# A nanobody against an Arthrobacter DUF2188 protein

The target was the DUF2188 domain-containing protein from Arthrobacter crystallopoietes.

Target sequence: MGIKPIIETYCENGIWKSRRQDSQQIFASGGTRDQAIALGRAAARNTGAEHIVMDAEGRISERRSLPSRRAHGAAGAEPALSAG

Starting nanobody, numbered sequentially rather than by an antibody scheme: QVQLVESGGGLVQTGGSLRLSCAASGRTSGIQMMGWFRQAPGKEREFVSSILMDEGVPFYANSVKGRFTISRDNAKNTVYLQMNSLKAEDTAVYYCAAIRNFLGNILRESAYDYWGQGTQVTVSS

The predicted pose of the binder on its target:
């Protein structure tokens, strides 16, 4: 069982950003708080990551864990019978 | 696997408006973001605007904020760039770009997986 990846949305020197916690890779900067949150949400949804939003003091103000954006295939589809 | 086709470029006078369109076709499910870069002669390709396809949240370069508006139509897998108050420095080839996997800095061209062939916008003074 692996550690779930984390996407962080935070404010640095008045500039809102979203990044991958493990790599510190920044997705975007220079937008509004809502823009940074939306980008972080999309990134977390796509990878099944946890998304946290931090306040100005660096404390977690919102935490969200979402299922992967990739839908399951047609799960539960009846298998084709190939018995001949 | 994804084809992007731009349209709407042309010649316009300073202060004028143009509307660019970019239609995506092929394996379009899973496209996270679509947007626009531009390249003026002798310059590197630079970010203009992009939009999250699911939530419709737009992003803009500082140089175009307040003048350009990006929007999308998910039923048509199409994005639009409404360009108002055009200036000579907006003259460039405009490229549509798309991200299938959201893995990098959206302000950088290296984050984008698919590219259109470009459409010329020329703003005469």
């Amino acid at each position: 069982m692996g550690i779930k990846p984390i996407i962080e949305t935070y404010c640095e020197n008045g500039i809102w950003k979203s990044r991958r916690q493990d790599s510190q890779q920044i997705f975007a900067s220079g937008g509004t708080r809502d823009q940074a949150i939306a980008l972080g949400r999309a990134a977390a949804r796509n990878t099944g990551a946890e998304h946290i939003v931090m306040d100005a003091e660096g404390r977690i103000s919102e935490r969200r864990s979402l299922p992967s954006r990739r839908a399951h295939g047609a799960a539960g589809a009846e298998p084709a019978l190939s018995a001949g | 696997q994804v084809q992007l086709v731009e349209s709407g470029g042309g010649l316009v006078q300073t202060g004028g408006s143009l509307r660019l369109s970019c239609a995506a076709s092929g394996r379009t499910s899973g496209i996270q973001m679509m947007g626009w870069f531009r390249q003026a002669p002798g310059k590197e390709r630079e970010f203009v605007s992009s939009i999250l396809m699911d939530e419709g949240v737009p992003f803009y370069a500082n140089s175009v904020k307040g003048r350009f508006t990006i929007s999308r139509d998910n039923a048509k897998n199409t994005v639009y760039l409404q360009m108002n108050s055009l200036k000579a420095e907006d003259t460039a080839v405009y490229y549509c770009a798309a991200i299938r996997n959201f893995l990098g800095n959206i302000l950088r061209e290296s984050a984008y997986d698919y590219w259109g062939q470009g459409t010329q916008v020329t703003v005469s003074s």

Structures and outcomes alike were computational predictions, and none came from an assay.

## CDR2 at the target's arginines

Round 1 tested p.Glu55Asp in CDR2, where the binder's Glu55 formed salt bridges with Arg41 and Arg45 on a target helix. Predicted affinity was lower, so the starting nanobody remained the working design. Asp55 only grazed target Ala38, the pose shifted, and binder Gln32 lost its hydrogen bond to target Asn46. Aspartate keeps the charge but is a methylene shorter, which probably made the arginines harder to reach.

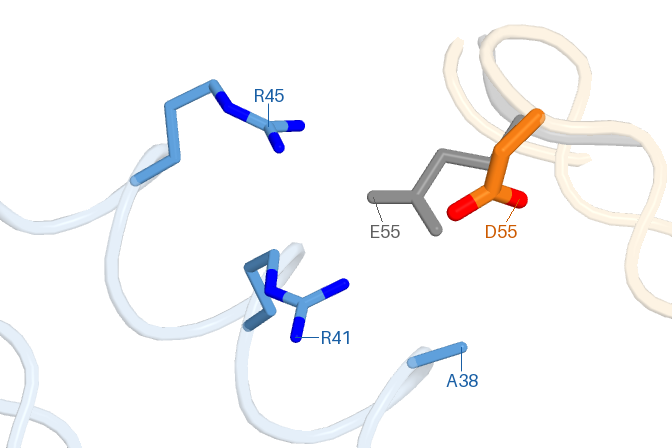
The p.Glu55Asp site, with the old side chain in gray, the new one in orange, and target Ala38, Arg41 and Arg45 in blue. Throughout, dashed lines are the polar contacts of just the one model drawn; the text follows the consensus of the predictions, so the two can differ.

## CDR3 between strand and helix

In round 2, p.Asn105Trp replaced a CDR3 asparagine that rested against Phe27 on a target strand. The mutation was predicted to be harmful and was dropped. The variant could not be placed reliably on the target, leaving no contacts to read. The bulky indole may have been too large for this spot.

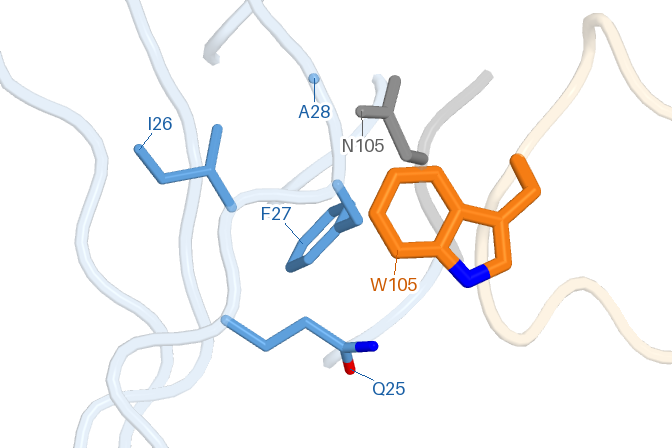
The p.Asn105Trp site with target Gln25, Ile26, Phe27 and Ala28.

Round 3 made p.Ile106Leu next door, where the isoleucine paired its backbone with that of target Phe27 and leaned on target Leu39. Predicted affinity fell, and Ile106 stayed. Again, no trustworthy pose emerged. Leucine matches isoleucine in size and is similarly hydrophobic, so its different branching may have been the difficulty.

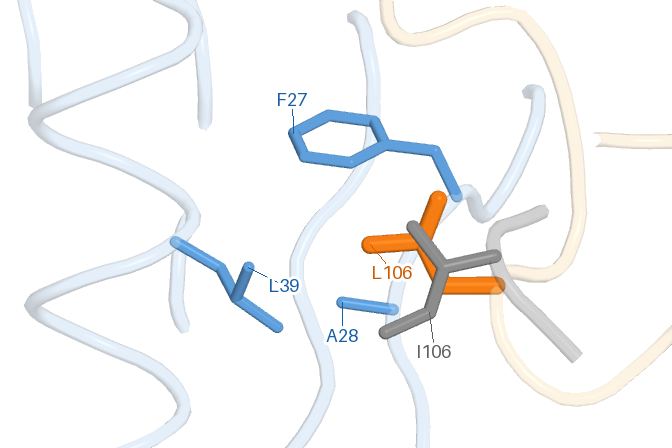
The p.Ile106Leu site with target Phe27, Ala28 and Leu39.

Round 4 introduced p.Asn101Gly at a CDR3 residue that only brushed target Asn46. It was predicted to be harmless, but brought no gain and was not kept. Gly101 made the same faint contact, while the pose moved and binder Gln32 lost its hydrogen bond to target Asn46. The asparagine side chain seemed to contribute little in this design.

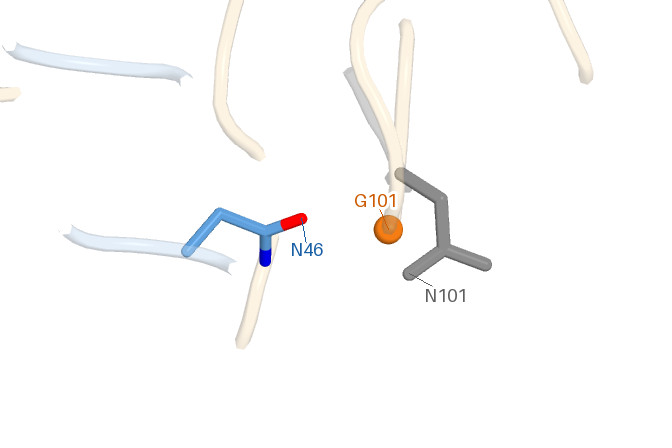
The p.Asn101Gly site with target Asn46, the old binder laid onto the new pose.

## CDR2 at the start of the helix

Round 5 examined p.Pro58Tyr, at a proline whose backbone hydrogen-bonded to target Gln35. The variant had lower predicted affinity and was set aside. Tyr58 preserved that bond, and in the altered pose binder Phe102 gained a backbone hydrogen bond to target Asn46. However, binder Gln32 came away from Asn46, and binder Glu55 lost its salt bridge to target Arg45. Proline's rigidity may have helped hold CDR2 in position.

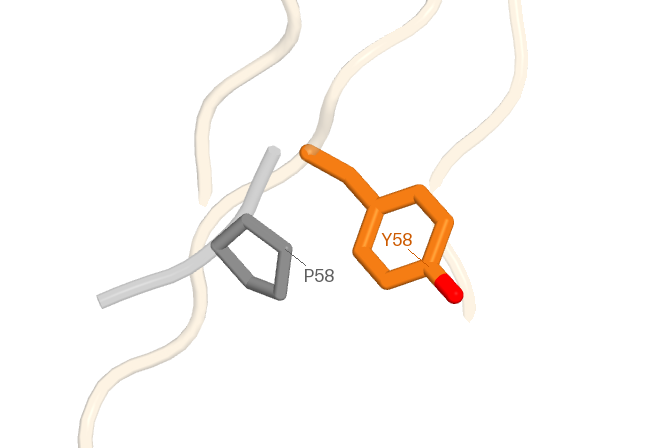
The p.Pro58Tyr site, with no target residue near enough to be drawn.

In round 6, p.Phe59Gln replaced a ring lying against target Gln35 and Leu39. This was predicted to be harmful, and Phe59 was retained. The resulting pose was too uncertain to interpret, but a polar amide would plausibly cover the target's leucine less well than an aromatic ring.

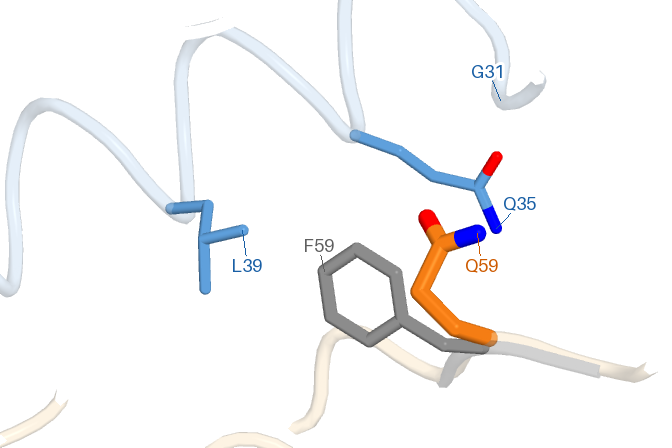
The p.Phe59Gln variant laid onto the earlier design's pose, with target Gly31, Gln35 and Leu39.

Round 7 tried p.Val57Ile, enlarging a valine that sat against target Gln35 and Ala38. Predicted affinity dropped, leaving the working design unchanged. Ile57 touched the same partners, but the binder shifted: its Phe102 gained a backbone hydrogen bond to target Asn46, while its Gln32 stopped packing there. The extra carbon may have displaced a loop that already fitted closely.

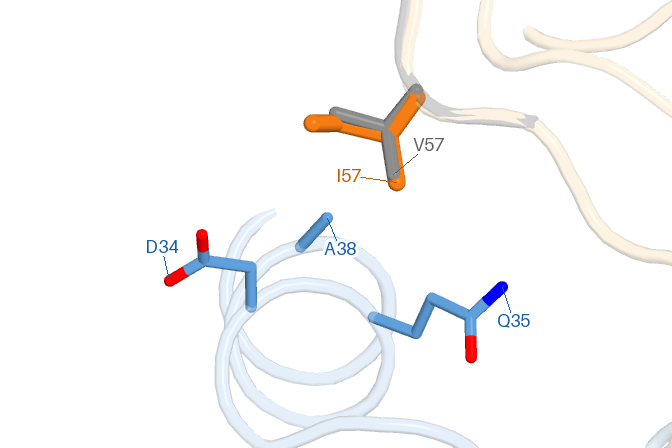
The p.Val57Ile site with target Asp34, Gln35 and Ala38, the old binder laid onto the new pose.

## CDR3 along the target strand

Round 8 applied p.Ile106Met to the residue that joined target Phe27 backbone to backbone and touched target Leu39. Predicted affinity was about the same, and the mutation was not carried forward. Met106 still met Leu39 but lost the backbone pairing. In the shifted pose, binder Gln32 traded its packing against target Asn46 for a hydrogen bond to the backbone of target Ala42, and binder Asn101 and Phe102 engaged Asn46. These gains may have offset the losses, with flexible methionine adapting where leucine could not.

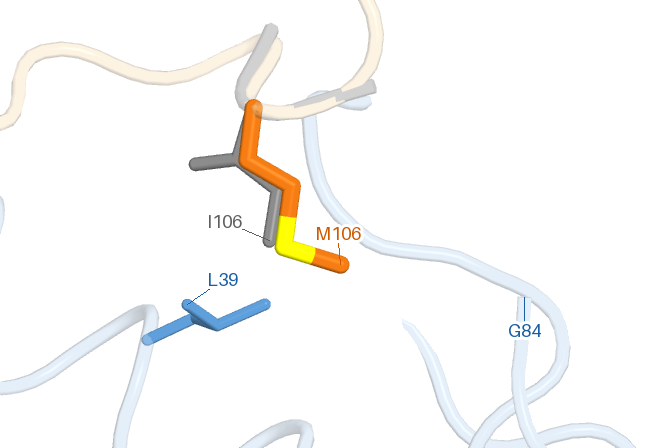
The p.Ile106Met site with target Leu39 and Gly84, the old binder laid onto the new pose.

Round 9 tested p.Asn105Asp, turning the amide beside target Phe27 into a carboxylate. The mutation was predicted to be helpful and entered the working design. Asp105 still lay against Phe27, and binder Phe102 gained contact with target Arg20. Unlike tryptophan, aspartate preserved the original size. Its charge may have suited this arginine-rich target, although no new salt bridge appeared to support that explanation.

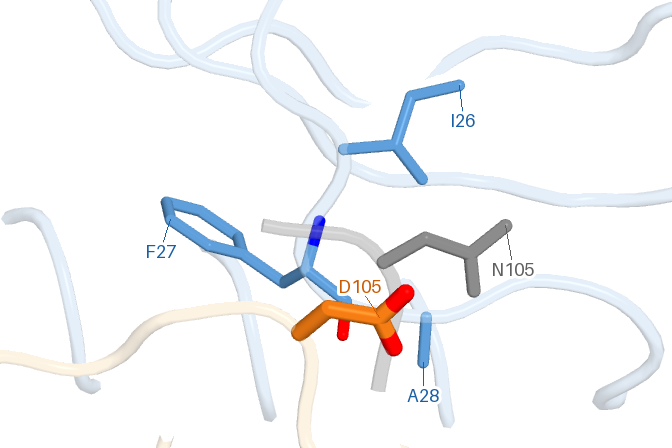
The p.Asn105Asp site with target Ile26, Phe27 and Ala28.

## Polar positions in CDR2 and CDR3

Round 10 repeated p.Glu55Asp with Asp105 in place, where Glu55 still bridged target Arg41 and Arg45. Predicted affinity was lower here too, so glutamate stayed. Asp55 held Arg41 but not Arg45. As the pose changed, binder Phe102 left target Arg20 for Phe27, Leu39 and Ala43, and binder Gln32 and Leu103 lost packing against the helix. Both tests of this mutation suggested that the acid needed glutamate's reach.

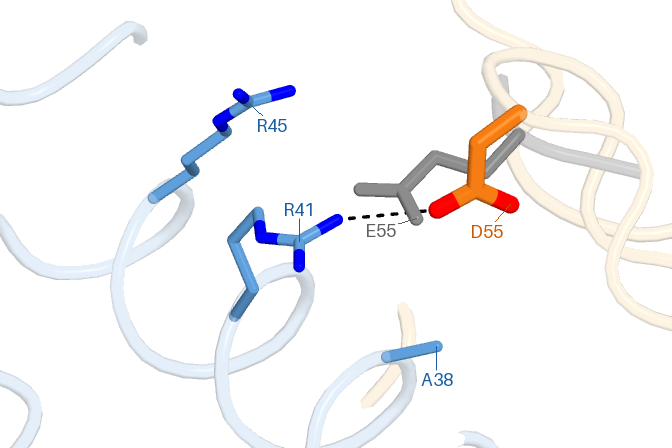
The p.Glu55Asp site with target Ala38, Arg41 and Arg45.

Round 11 revisited p.Asn101Gly, with Asn101 now making a backbone hydrogen bond to target Asn46. This time it was predicted to be harmful, and it was discarded. Gly101 had no consistent contact with the target. Glycine's flexibility probably cost more once this stretch of backbone had a bond to maintain, which would explain the difference from round 4.

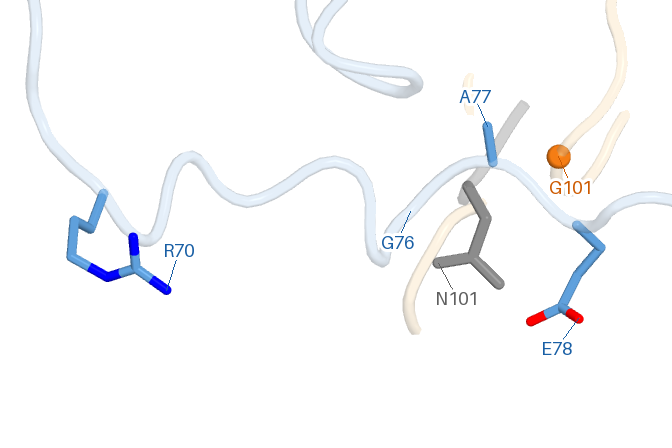
The p.Asn101Gly site with target Arg70, Gly76, Ala77 and Glu78.

In round 12, p.Asp105Glu lengthened the acid resting on target Phe27. Lower predicted affinity meant that Asp105 remained. Glu105 hardly reached Phe27, and the pose moved. Binder Phe102 left target Arg20 for the helix, binder Leu103 came off target Ala42, and binder Glu55 lost its salt bridge to target Arg45. Negative charge alone was apparently insufficient without a compact side chain.

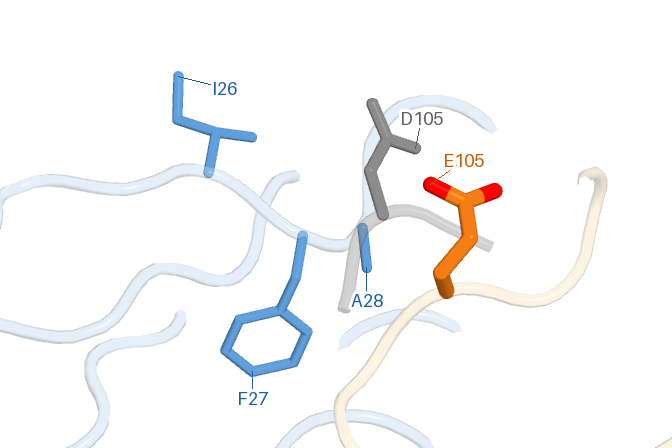
The p.Asp105Glu site with target Ile26, Phe27 and Ala28.

## Along the face of the helix

Round 13 made p.Asn101Tyr at the residue whose backbone bonded to target Asn46. It was predicted to be harmful and was not adopted. Tyr101 lay against target Asn46 and Arg69 but lacked the backbone bond. The binder shifted, moving its Phe102 from target Arg20 to Phe27, Leu39 and Ala42, while its Gln32 and Leu103 lost helix contacts. Accommodating the rigid ring may have cost more than the new packing returned.

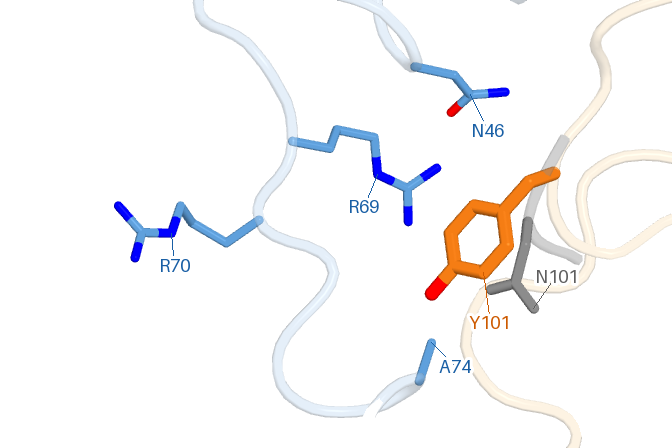
The p.Asn101Tyr site with target Asn46, Arg69, Arg70 and Ala74.

Round 14 tried p.Leu52Val in CDR2, where leucine covered target Ala38 and Leu39. The mutation was predicted to be harmless, though without benefit, and Leu52 stayed. Val52 reached only Ala38. In the new pose, binder Gly30 made a backbone hydrogen bond to target Arg69, and binder Gln32 moved from target Asn46 to Ala42. Binder Phe102 and Leu103 lost their contacts with target Arg20 and Ala42, respectively. Gains and losses seemed to balance.

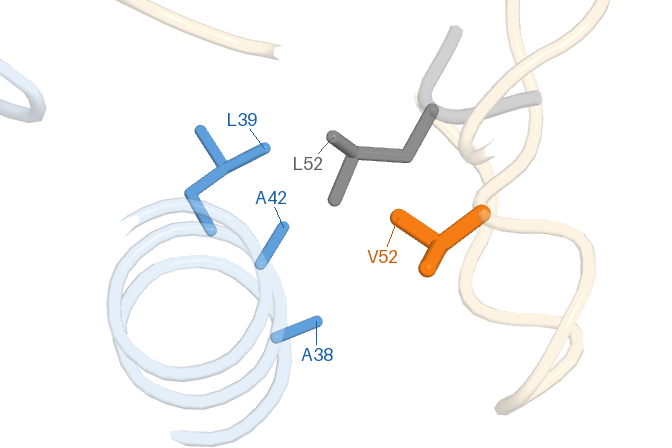
The p.Leu52Val site with target Ala38, Leu39 and Ala42.

Round 15 introduced p.Asn101Arg, again replacing the asparagine with a backbone bond to target Asn46. Predicted affinity was much higher, and this variant became the working design. Arg101 itself only skimmed target Asn46 and Thr47. Around it, binder Arg100 gained a backbone hydrogen bond to Asn46, and binder Phe102 settled onto target Phe27 and Leu39. Binder Phe102 and Leu103 let go of target Arg20, and binder Glu55 lost its salt bridge to target Arg45.

Arginine may have favored a better CDR3 arrangement than glycine or tyrosine allowed. Yet Phe102 had moved similarly in variants predicted to be worse, so the contacts did not fully explain so large a gain.

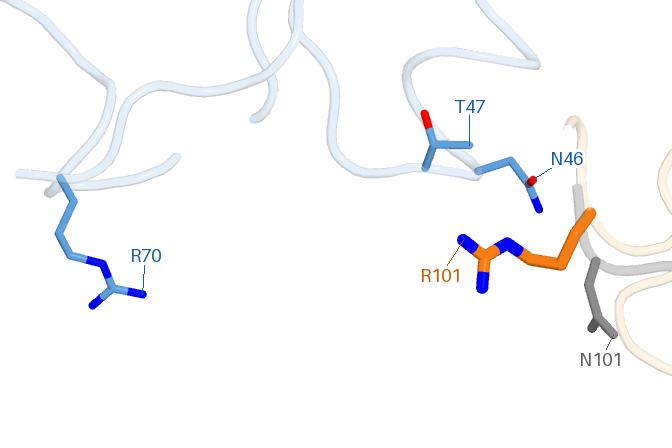
The p.Asn101Arg site with target Asn46, Thr47 and Arg70.

Round 16 tested p.Phe102Leu in CDR3, where the phenylalanine contacted target Phe27, Leu39, Ala42, Ala43 and Asn46, and its backbone hydrogen-bonded to Asn46. Predicted affinity declined, and Phe102 was kept. Leu102 retained Phe27, Leu39 and Ala43 but lost Ala42 and Asn46. Binder Arg100 also lost its bond to Asn46, and binder Asp105 came off Phe27. New helix contacts from binder Gln32 and Met33 apparently did not compensate. The broader ring probably spanned the surface between strand and helix more completely.

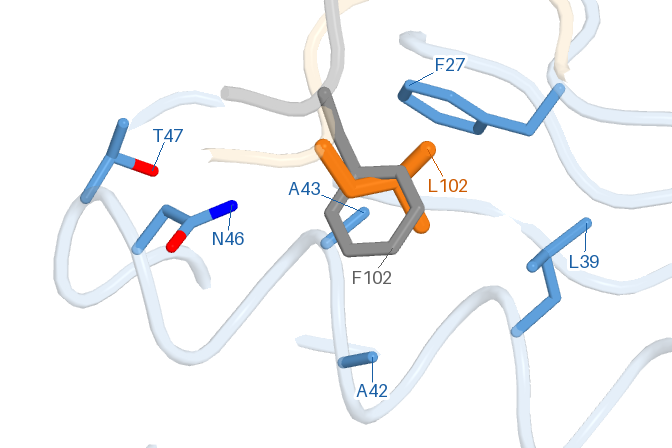
The p.Phe102Leu site with target Phe27, Leu39, Ala42, Ala43, Asn46 and Thr47.

## The interface as a whole

The best design carried p.Asn101Arg and p.Asn105Asp. Its predicted affinity was far higher than that of the starting nanobody, and its interface was modelled with moderate confidence.

Final sequence: QVQLVESGGGLVQTGGSLRLSCAASGRTSGIQMMGWFRQAPGKEREFVSSILMDEGVPFYANSVKGRFTISRDNAKNTVYLQMNSLKAEDTAVYYCAAIRRFLGDILRESAYDYWGQGTQVTVSS

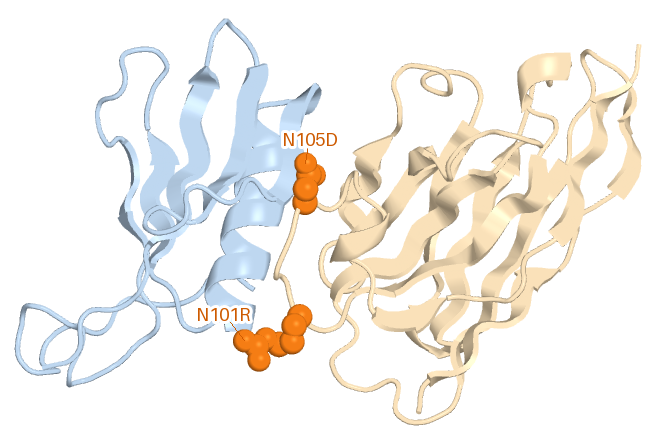
The whole final complex, with the target in pale blue, the binder in pale orange, and the changed side chains Arg101 and Asp105 as orange spheres.

The predictions favored a binder that covered the target's hydrophobic surface around Phe27, Ala38 and Leu39. On the binder, that meant aromatic rings at Phe59 and Phe102, a small Val57 beside a rigid Pro58, and nonpolar side chains at positions 52 and 106, where valine and methionine, respectively, were tolerated.

Polar contacts framed this patch. Binder Asp54 and Glu55 met target Arg45 and Arg41, with the longer acid preferred at position 55. The backbones of binder Asp105 and Ile106 paired with target Ile26 and Phe27, with the shorter acid preferred at position 105. The backbones of binder Arg100 and Phe102 held target Asn46, and arginine was favored between them despite making little direct contact.

The predictions argued against shortening Glu55, enlarging positions 57 or 105, giving up either aromatic ring, and placing tyrosine at 58 or 101 or leucine at 106. They also disfavored glycine at 101 once Asp105 was present, so a mutation predicted to be harmless in one design needed checking again in the next.